# Side-chain swaps in a nanobody against a bacterial nitroreductase domain-containing protein

Target: MKNTILDIFHRRYACHAFLPDRVIARTDLDIVLEAGRLSPSSFGLEQWKFVAVSKTTEKMALQAACFNQPQVGSASVVVVILAKTAELNPDSEYIARLMAREYPGRALAPALANYRAFHAATDVKAWSIAQCHIAAANMMTAAATLGLDTCAIGGFDPAAIKTLLGINSDRYEIALILPIGYCADLAPEKQRLPLSELVEYR

Starting nanobody, numbered sequentially: QVQLQESGGGLVQPGGSLRLSCAASGSISRPNIMGWYRQAPGKQREPVAISLSSGYTNYAEPVKGRFTISRDNAQNKVYLQMNSLKPEDTAVYYCWLKDLVTREESWGQGTQVTVSS

Computed backbone of the complex, before any changes:
Amino acid sequence: MKNTILDIFHRRYACHAFLPDRVIARTDLDIVLEAGRLSPSSFGLEQWKFVAVSKTTEKMALQAACFNQPQVGSASVVVVILAKTAELNPDSEYIARLMAREYPGRALAPALANYRAFHAATDVKAWSIAQCHIAAANMMTAAATLGLDTCAIGGFDPAAIKTLLGINSDRYEIALILPIGYCADLAPEKQRLPLSELVEYR
Amino acid sequence: QVQLQESGGGLVQPGGSLRLSCAASGSISRPNIMGWYRQAPGKQREPVAISLSSGYTNYAEPVKGRFTISRDNAQNKVYLQMNSLKPEDTAVYYCWLKDLVTREESWGQGTQVTVSS
């Protein structure tokens, strides 16, 4: 339904303060995480991992590492979105397994050669983080369809978060922090540039 | 093993101040988190303030602006300056440490803070 889709995008907004006493249902959280899992990715390599943090003290520490942005601590759950790095090496077992899935049979050998060339010419960390933002966008949309609110956090200390959560820096980078909950504020009316300033038809 | 020793609790009138101290001893890793929890009669233990060894701090909403956490990383001590105390602050205050290398949590025995006229 065309109007139903746009209503979701009008409703979704960046929540800056959540109701701390309202806890999201685990079944709703699982739907949001599933939306992340089902997201498209370059080469089908699923460059993301999700860490769902709900313990109050851990959210307080995450908030501190996110420069005390209040939505981090007040959210019901904070999803830390990790970008895979070391596992994206063309010689890894991860690549062997997933590329065989994506390019079966005679397609595999040329696909591996193409991926190796791509990897050698690419800022792999930046590429992996970009894939994780696709998953984050889908997760925010899915949350909105469930009546949940979110806020994408790009301002954080990655080293502090990796230390806090015991994240292996060789394997992962922090892509994005995603608080999820019920917002304390009313949704503001969307303000956007006119579509005519953003679109060129050819 | 980590041992935590609190001091500085007591009885104080509303509007008064107290300073809690906690000394940590034993095998303590850096990085770590040190902080304070409290438990009022009939309530669950709740976090009050935390200090990451990296310098970041955070506070529970009811104490923001009134309480200040500080730490001495060299001596593994943490302090809680409690100003403008209210009867609602009456609780047993527990020092807490989470070792971010071993992932183990340690608790003090607690110190009573009573705010009463």

All structures and binding effects here are computed, and no binder was made or tested.

## I50W/L52W/T57H/R103M

Consider I50W/L52W/T57H/R103M. Does it raise, lower, or preserve binding?

Prediction: It lowers binding sharply, and no reliable pose emerges. In the starting design, CDR2's Ile50 and Leu52 rest against target Ala61, where two tryptophans may not fit. Methionine also cannot reproduce binder Arg103's hydrogen bonds to the target backbone.

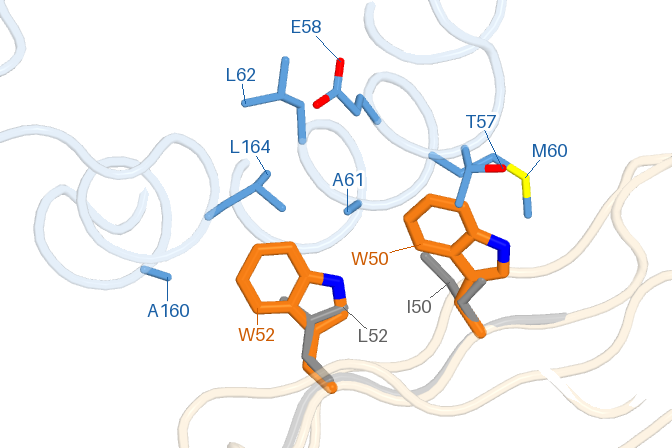
I50W/L52W overlaid on the earlier pose near target Met60 and Ala61, with old side chains gray, new ones orange and target residues blue. The close-ups each come from a single predicted structure, whose polar contacts are dashed; the discussion ignores those that don't recur across predictions.

## Y56V/Y59S/L100D

Does Y56V/Y59S/L100D weaken binding?

Prediction: Yes, greatly, leaving the pose uncertain. Valine cannot replace binder Tyr56's hydrogen bond to target Asp157. Aspartate puts a charge where binder Leu100 meets target Thr163 and Leu164. Either could be costly.

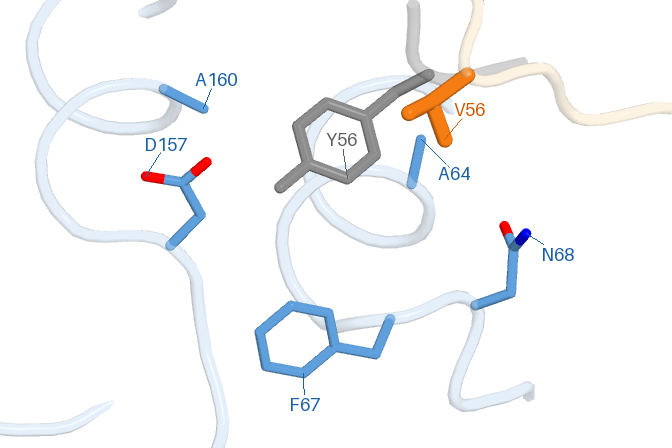
Y56V beside target Ala64, Phe67, Asp157 and Ala160.

## Y56K/N58T/W96L

Does Y56K/N58T/W96L make the association less stable?

Prediction: No, it becomes more stable, and this variant is now the working design. Binder Lys56 gives up tyrosine's contact with target Phe67 but turns the hydrogen bond to Asp157 into a salt bridge. Binder Thr58 loses asparagine's bond to the target Met60 backbone, yet packs against Met60 and Ala64 and hydrogen-bonds to Gln63 and Asn68.

Binder Leu96 still touches target Thr57, which gains a contact with binder Ile33 and a backbone hydrogen bond with binder Tyr37. No single swap can be credited.

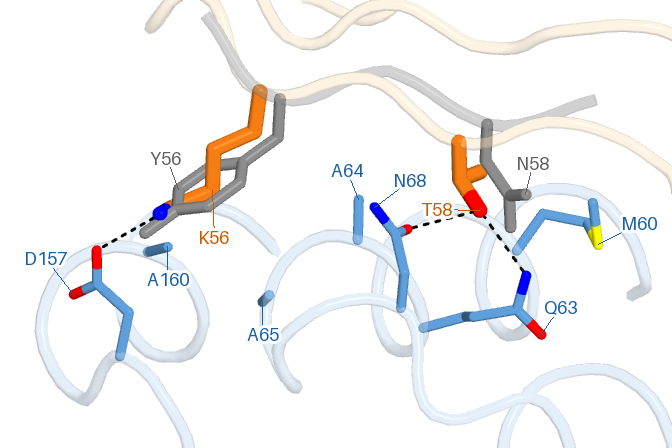
Y56K/N58T among target Met60, Gln63, Asn68 and Asp157.

## T57W/Y59M

Does T57W/Y59M impair binding?

Prediction: No, it improves binding, and the working design takes both swaps. Binder residue 57 keeps its backbone hydrogen bond to target Asn68, and residue 59 still only grazes the target. Binder Ile50 regains a contact with target Ala61, but the contacts otherwise explain little.

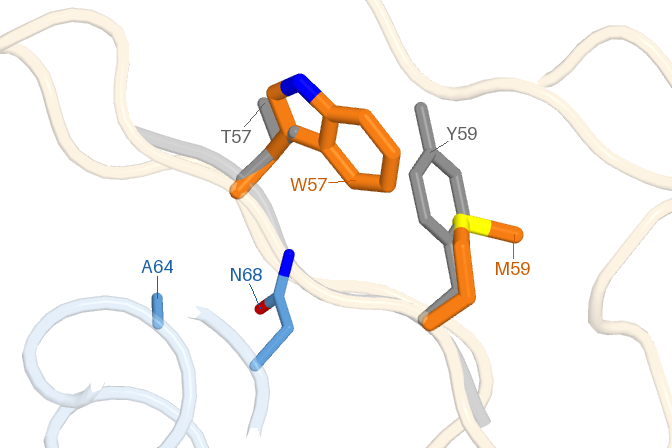
T57W/Y59M with target Ala64 and Asn68.

## K56E/W57S/T58G/E105Q

How would K56E/W57S/T58G/E105Q change engagement with the target?

Prediction: Engagement weakens severely, with no dependable pose. Glutamate replaces binder Lys56 and would probably repel target Asp157. Glycine removes the side chain that binder Thr58 uses for packing and hydrogen bonding.

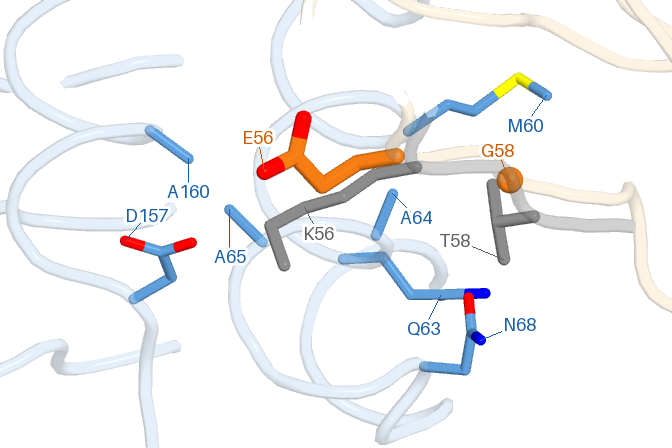
K56E/T58G near target Gln63, Asn68 and Asp157.

## L96Y/E105D

Consider L96Y/E105D. Does binding rise, fall, or hold?

Prediction: It falls steeply, although binder Asp105 forms a salt bridge with target Lys55 that glutamate lacked. Binder Tyr96 touches target Thr57 as leucine did, but Thr57 loses its contact with binder Ile33 and both hydrogen bonds with binder Tyr37. That disruption may outweigh the new bridge.

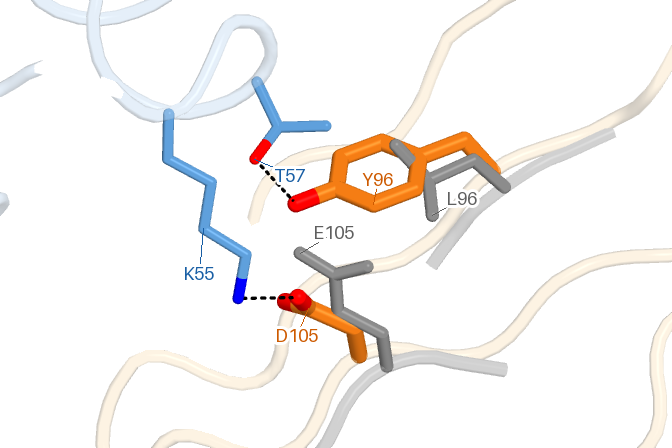
L96Y/E105D beside target Lys55 and Thr57.

## L52F/L96S

Does L52F/L96S weaken binding?

Prediction: Yes, by a wide margin. Binder Phe52 keeps leucine's contact with target Ala61 and adds Ala64, but binder Ser96 makes no lasting target contact. Target Thr57 again loses its links to binder Ile33 and Tyr37, suggesting that Leu96 helps organize this cluster.

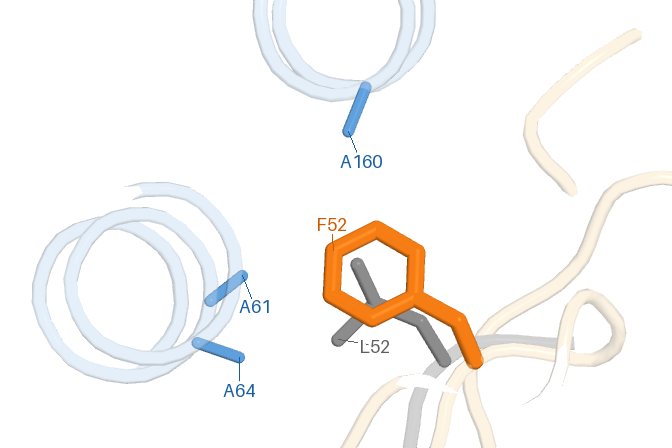
L52F near target Ala61, Ala64 and Ala160.

## K56Y/W57T/L96W/R103K

Does K56Y/W57T/L96W/R103K make the association less stable?

Prediction: Yes, much less stable. Binder Tyr56 recovers target Phe67 but exchanges the Asp157 salt bridge for a hydrogen bond. Binder Lys103 loses arginine's salt bridge to target Glu58 and its bond to the Leu164 backbone. With tryptophan back at binder position 96, target Thr57 also loses binder Ile33 and its backbone bond to Tyr37. Any of these losses may contribute.

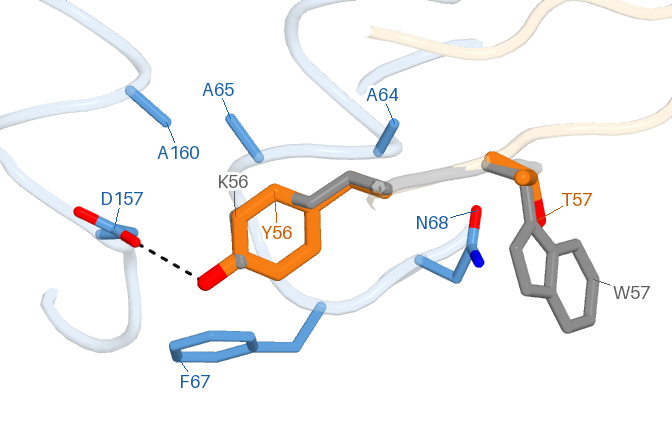
K56Y/W57T beside target Phe67, Asn68 and Asp157.

## I50F/T58F

Does I50F/T58F impair binding?

Prediction: Yes, badly, and the complex has no convincing pose. Binder Ile50 and Thr58 both lie against the target helix carrying Met60, where two rings may be too bulky. Phenylalanine also lacks threonine's hydrogen-bonding hydroxyl.

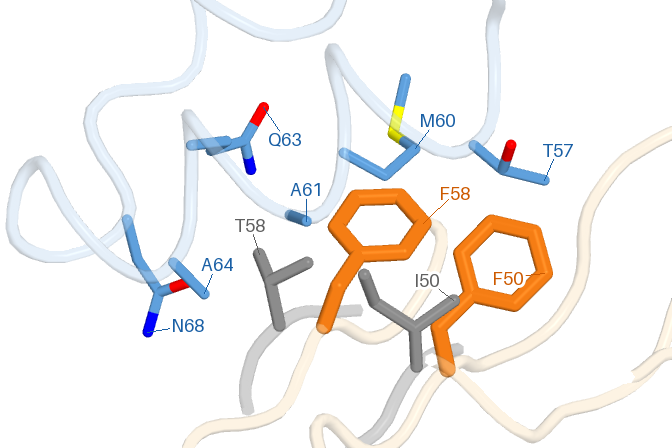
I50F/T58F around target Met60, Ala61, Gln63 and Ala64.

## W57Y/T58I/L100W

How would W57Y/T58I/L100W change engagement?

Prediction: It greatly weakens engagement, leaving the pose unresolved. Isoleucine is branched like binder Thr58 but cannot supply its side-chain hydrogen bonds. Tryptophan may also crowd target Leu164, which binder Leu100 packs against.

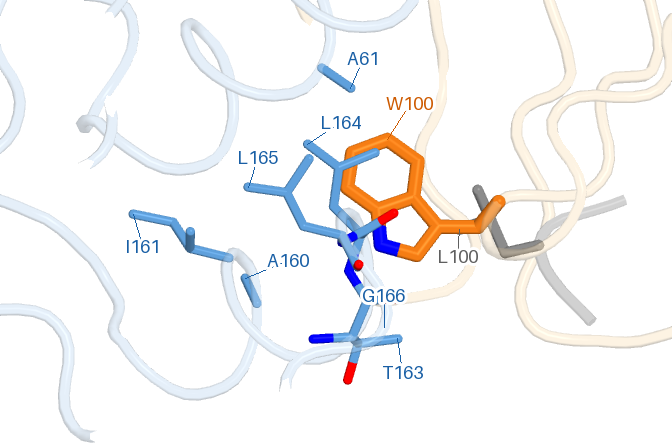
L100W overlaid on the earlier pose near target Thr163, Leu164 and Leu165.

## I33N/E105R

Consider I33N/E105R. Does it raise, lower, or preserve binding?

Prediction: It lowers binding markedly, with no trustworthy pose. Polar asparagine may substitute poorly for CDR1's Ile33 against target Thr57. Binder Glu105 makes little contact in the working design, but arginine there could repel nearby target Lys55.

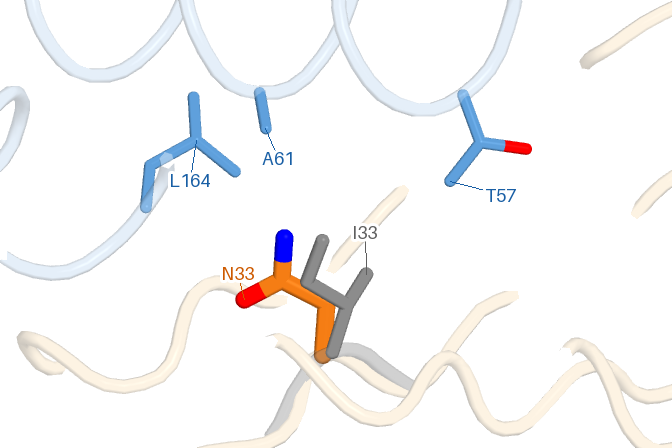
I33N overlaid on the earlier pose near target Thr57, Ala61 and Leu164.

## T58Y/L96I/R103T/E105L

Does T58Y/L96I/R103T/E105L weaken binding?

Prediction: Yes, substantially, and no clear pose is found. Tyrosine has a hydroxyl but is probably too large for binder Thr58's place beside target Met60 and Ala64. Threonine cannot keep binder Arg103's salt bridge to target Glu58. With four swaps, the cause stays uncertain.

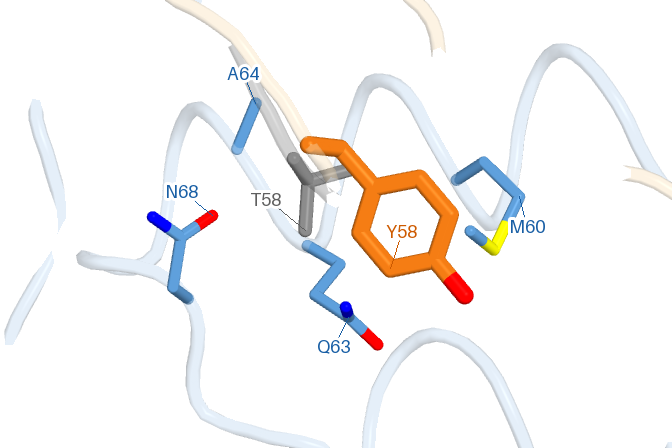
T58Y overlaid on the earlier pose near target Met60, Gln63, Ala64 and Asn68.

## I50W/K98N

Does I50W/K98N make the association less stable?

Prediction: Yes, far less stable, with the pose in doubt. This is another ring replacing binder Ile50 against target Met60 and Ala61, consistent with limited room there. Asparagine also removes the charge that pairs binder Lys98 with target Glu58.

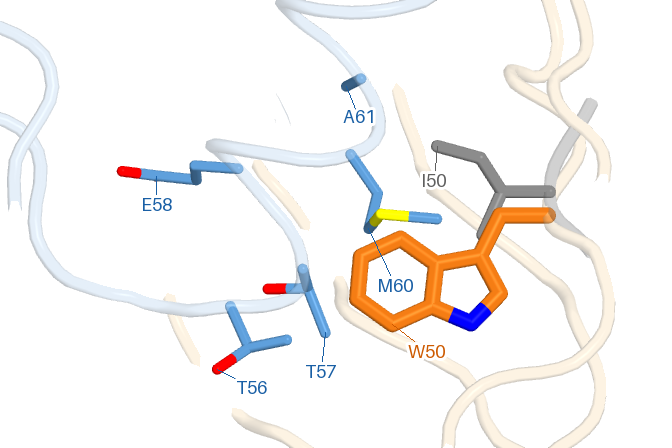
I50W beside target Thr57, Met60 and Ala61.

## P31L/M59L/K98E/V101D

Does P31L/M59L/K98E/V101D impair binding?

Prediction: No, binding improves, and this becomes the working design. Binder Glu98 trades lysine's salt bridge with target Glu58 for one with target Lys55, though it remains close to the like-charged Glu58. Binder Leu31 touches target Thr163 as proline did, while binder residues 59 and 101 still make little or no contact.

Binder Ile33 adds contacts with target Ala61 and Leu164, and binder Lys56 adds target Ala65. This broader packing may help, so the gain cannot be assigned to the charge reversal alone.

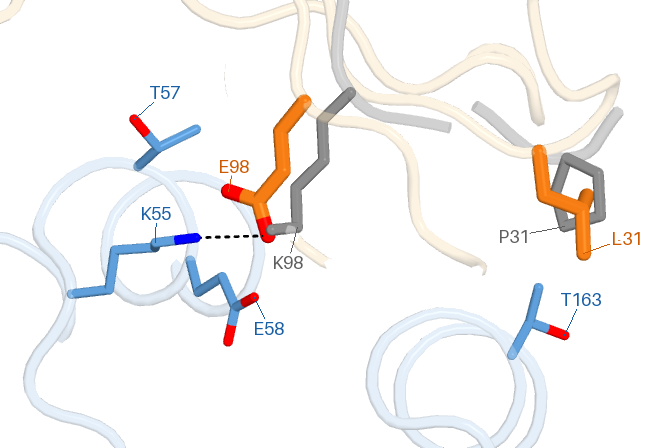
P31L/K98E with target Lys55, Glu58 and Thr163.

## T58N/D101E

How would T58N/D101E change engagement?

Prediction: It weakens engagement considerably. Binder Asn58 packs against target Met60 and bonds to its backbone, but lacks threonine's contacts with Gln63, Ala64 and Asn68. Neither acid at binder position 101 touches the target steadily, so T58N is the likelier cause.

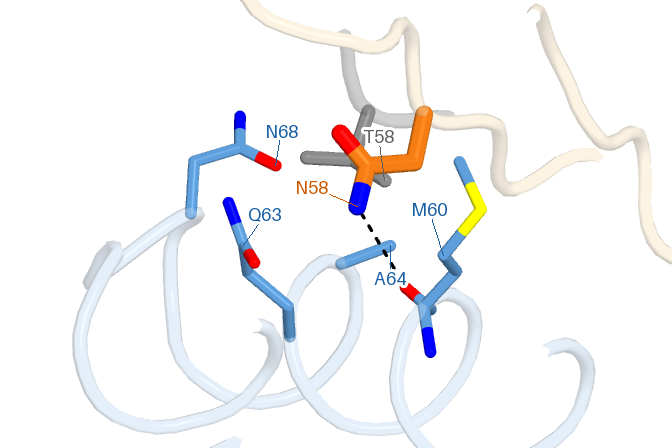
T58N among target Met60, Gln63, Ala64 and Asn68.

## What the predictions favor

The best design carries P31L/Y56K/T57W/N58T/Y59L/W96L/K98E/V101D. It has a confidently modelled interface and is predicted to bind far better than the start.

Final sequence: QVQLQESGGGLVQPGGSLRLSCAASGSISRLNIMGWYRQAPGKQREPVAISLSSGKWTLAEPVKGRFTISRDNAQNKVYLQMNSLKPEDTAVYYCLLEDLDTREESWGQGTQVTVSS

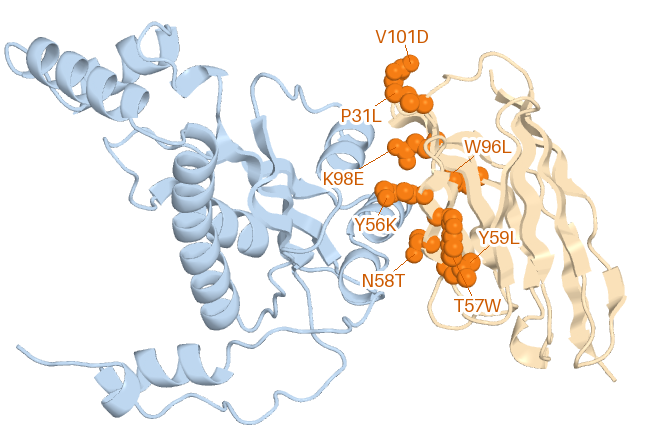
The whole final complex, with the target pale blue, the binder pale orange and side chains that differ from the start as orange spheres.

In CDR2, the predictions favor lysine at binder position 56, pairing with target Asp157, and a small, polar threonine at 58, reaching target Gln63 and Asn68. Aliphatic Ile50 and Leu52 cover the target's Met60–Ala61 patch.

Target Thr57 appears best served by binder Ile33, Leu96 and the hydrogen-bonding framework residue Tyr37. In CDR3, Leu100 packs against target Leu164, Glu98 pairs with target Lys55, and Arg103 engages target Glu58 and the Leu164 backbone.

Because swaps always come in groups, the warnings are inferences. On the binder, the predictions disfavor rings at 50, 52 and 58, an acid at 56 or 100, and replacing Ile33, Thr58, Leu96 or Arg103. They also suggest avoiding swaps that add a contact elsewhere while breaking the hydrogen bonds to target Thr57.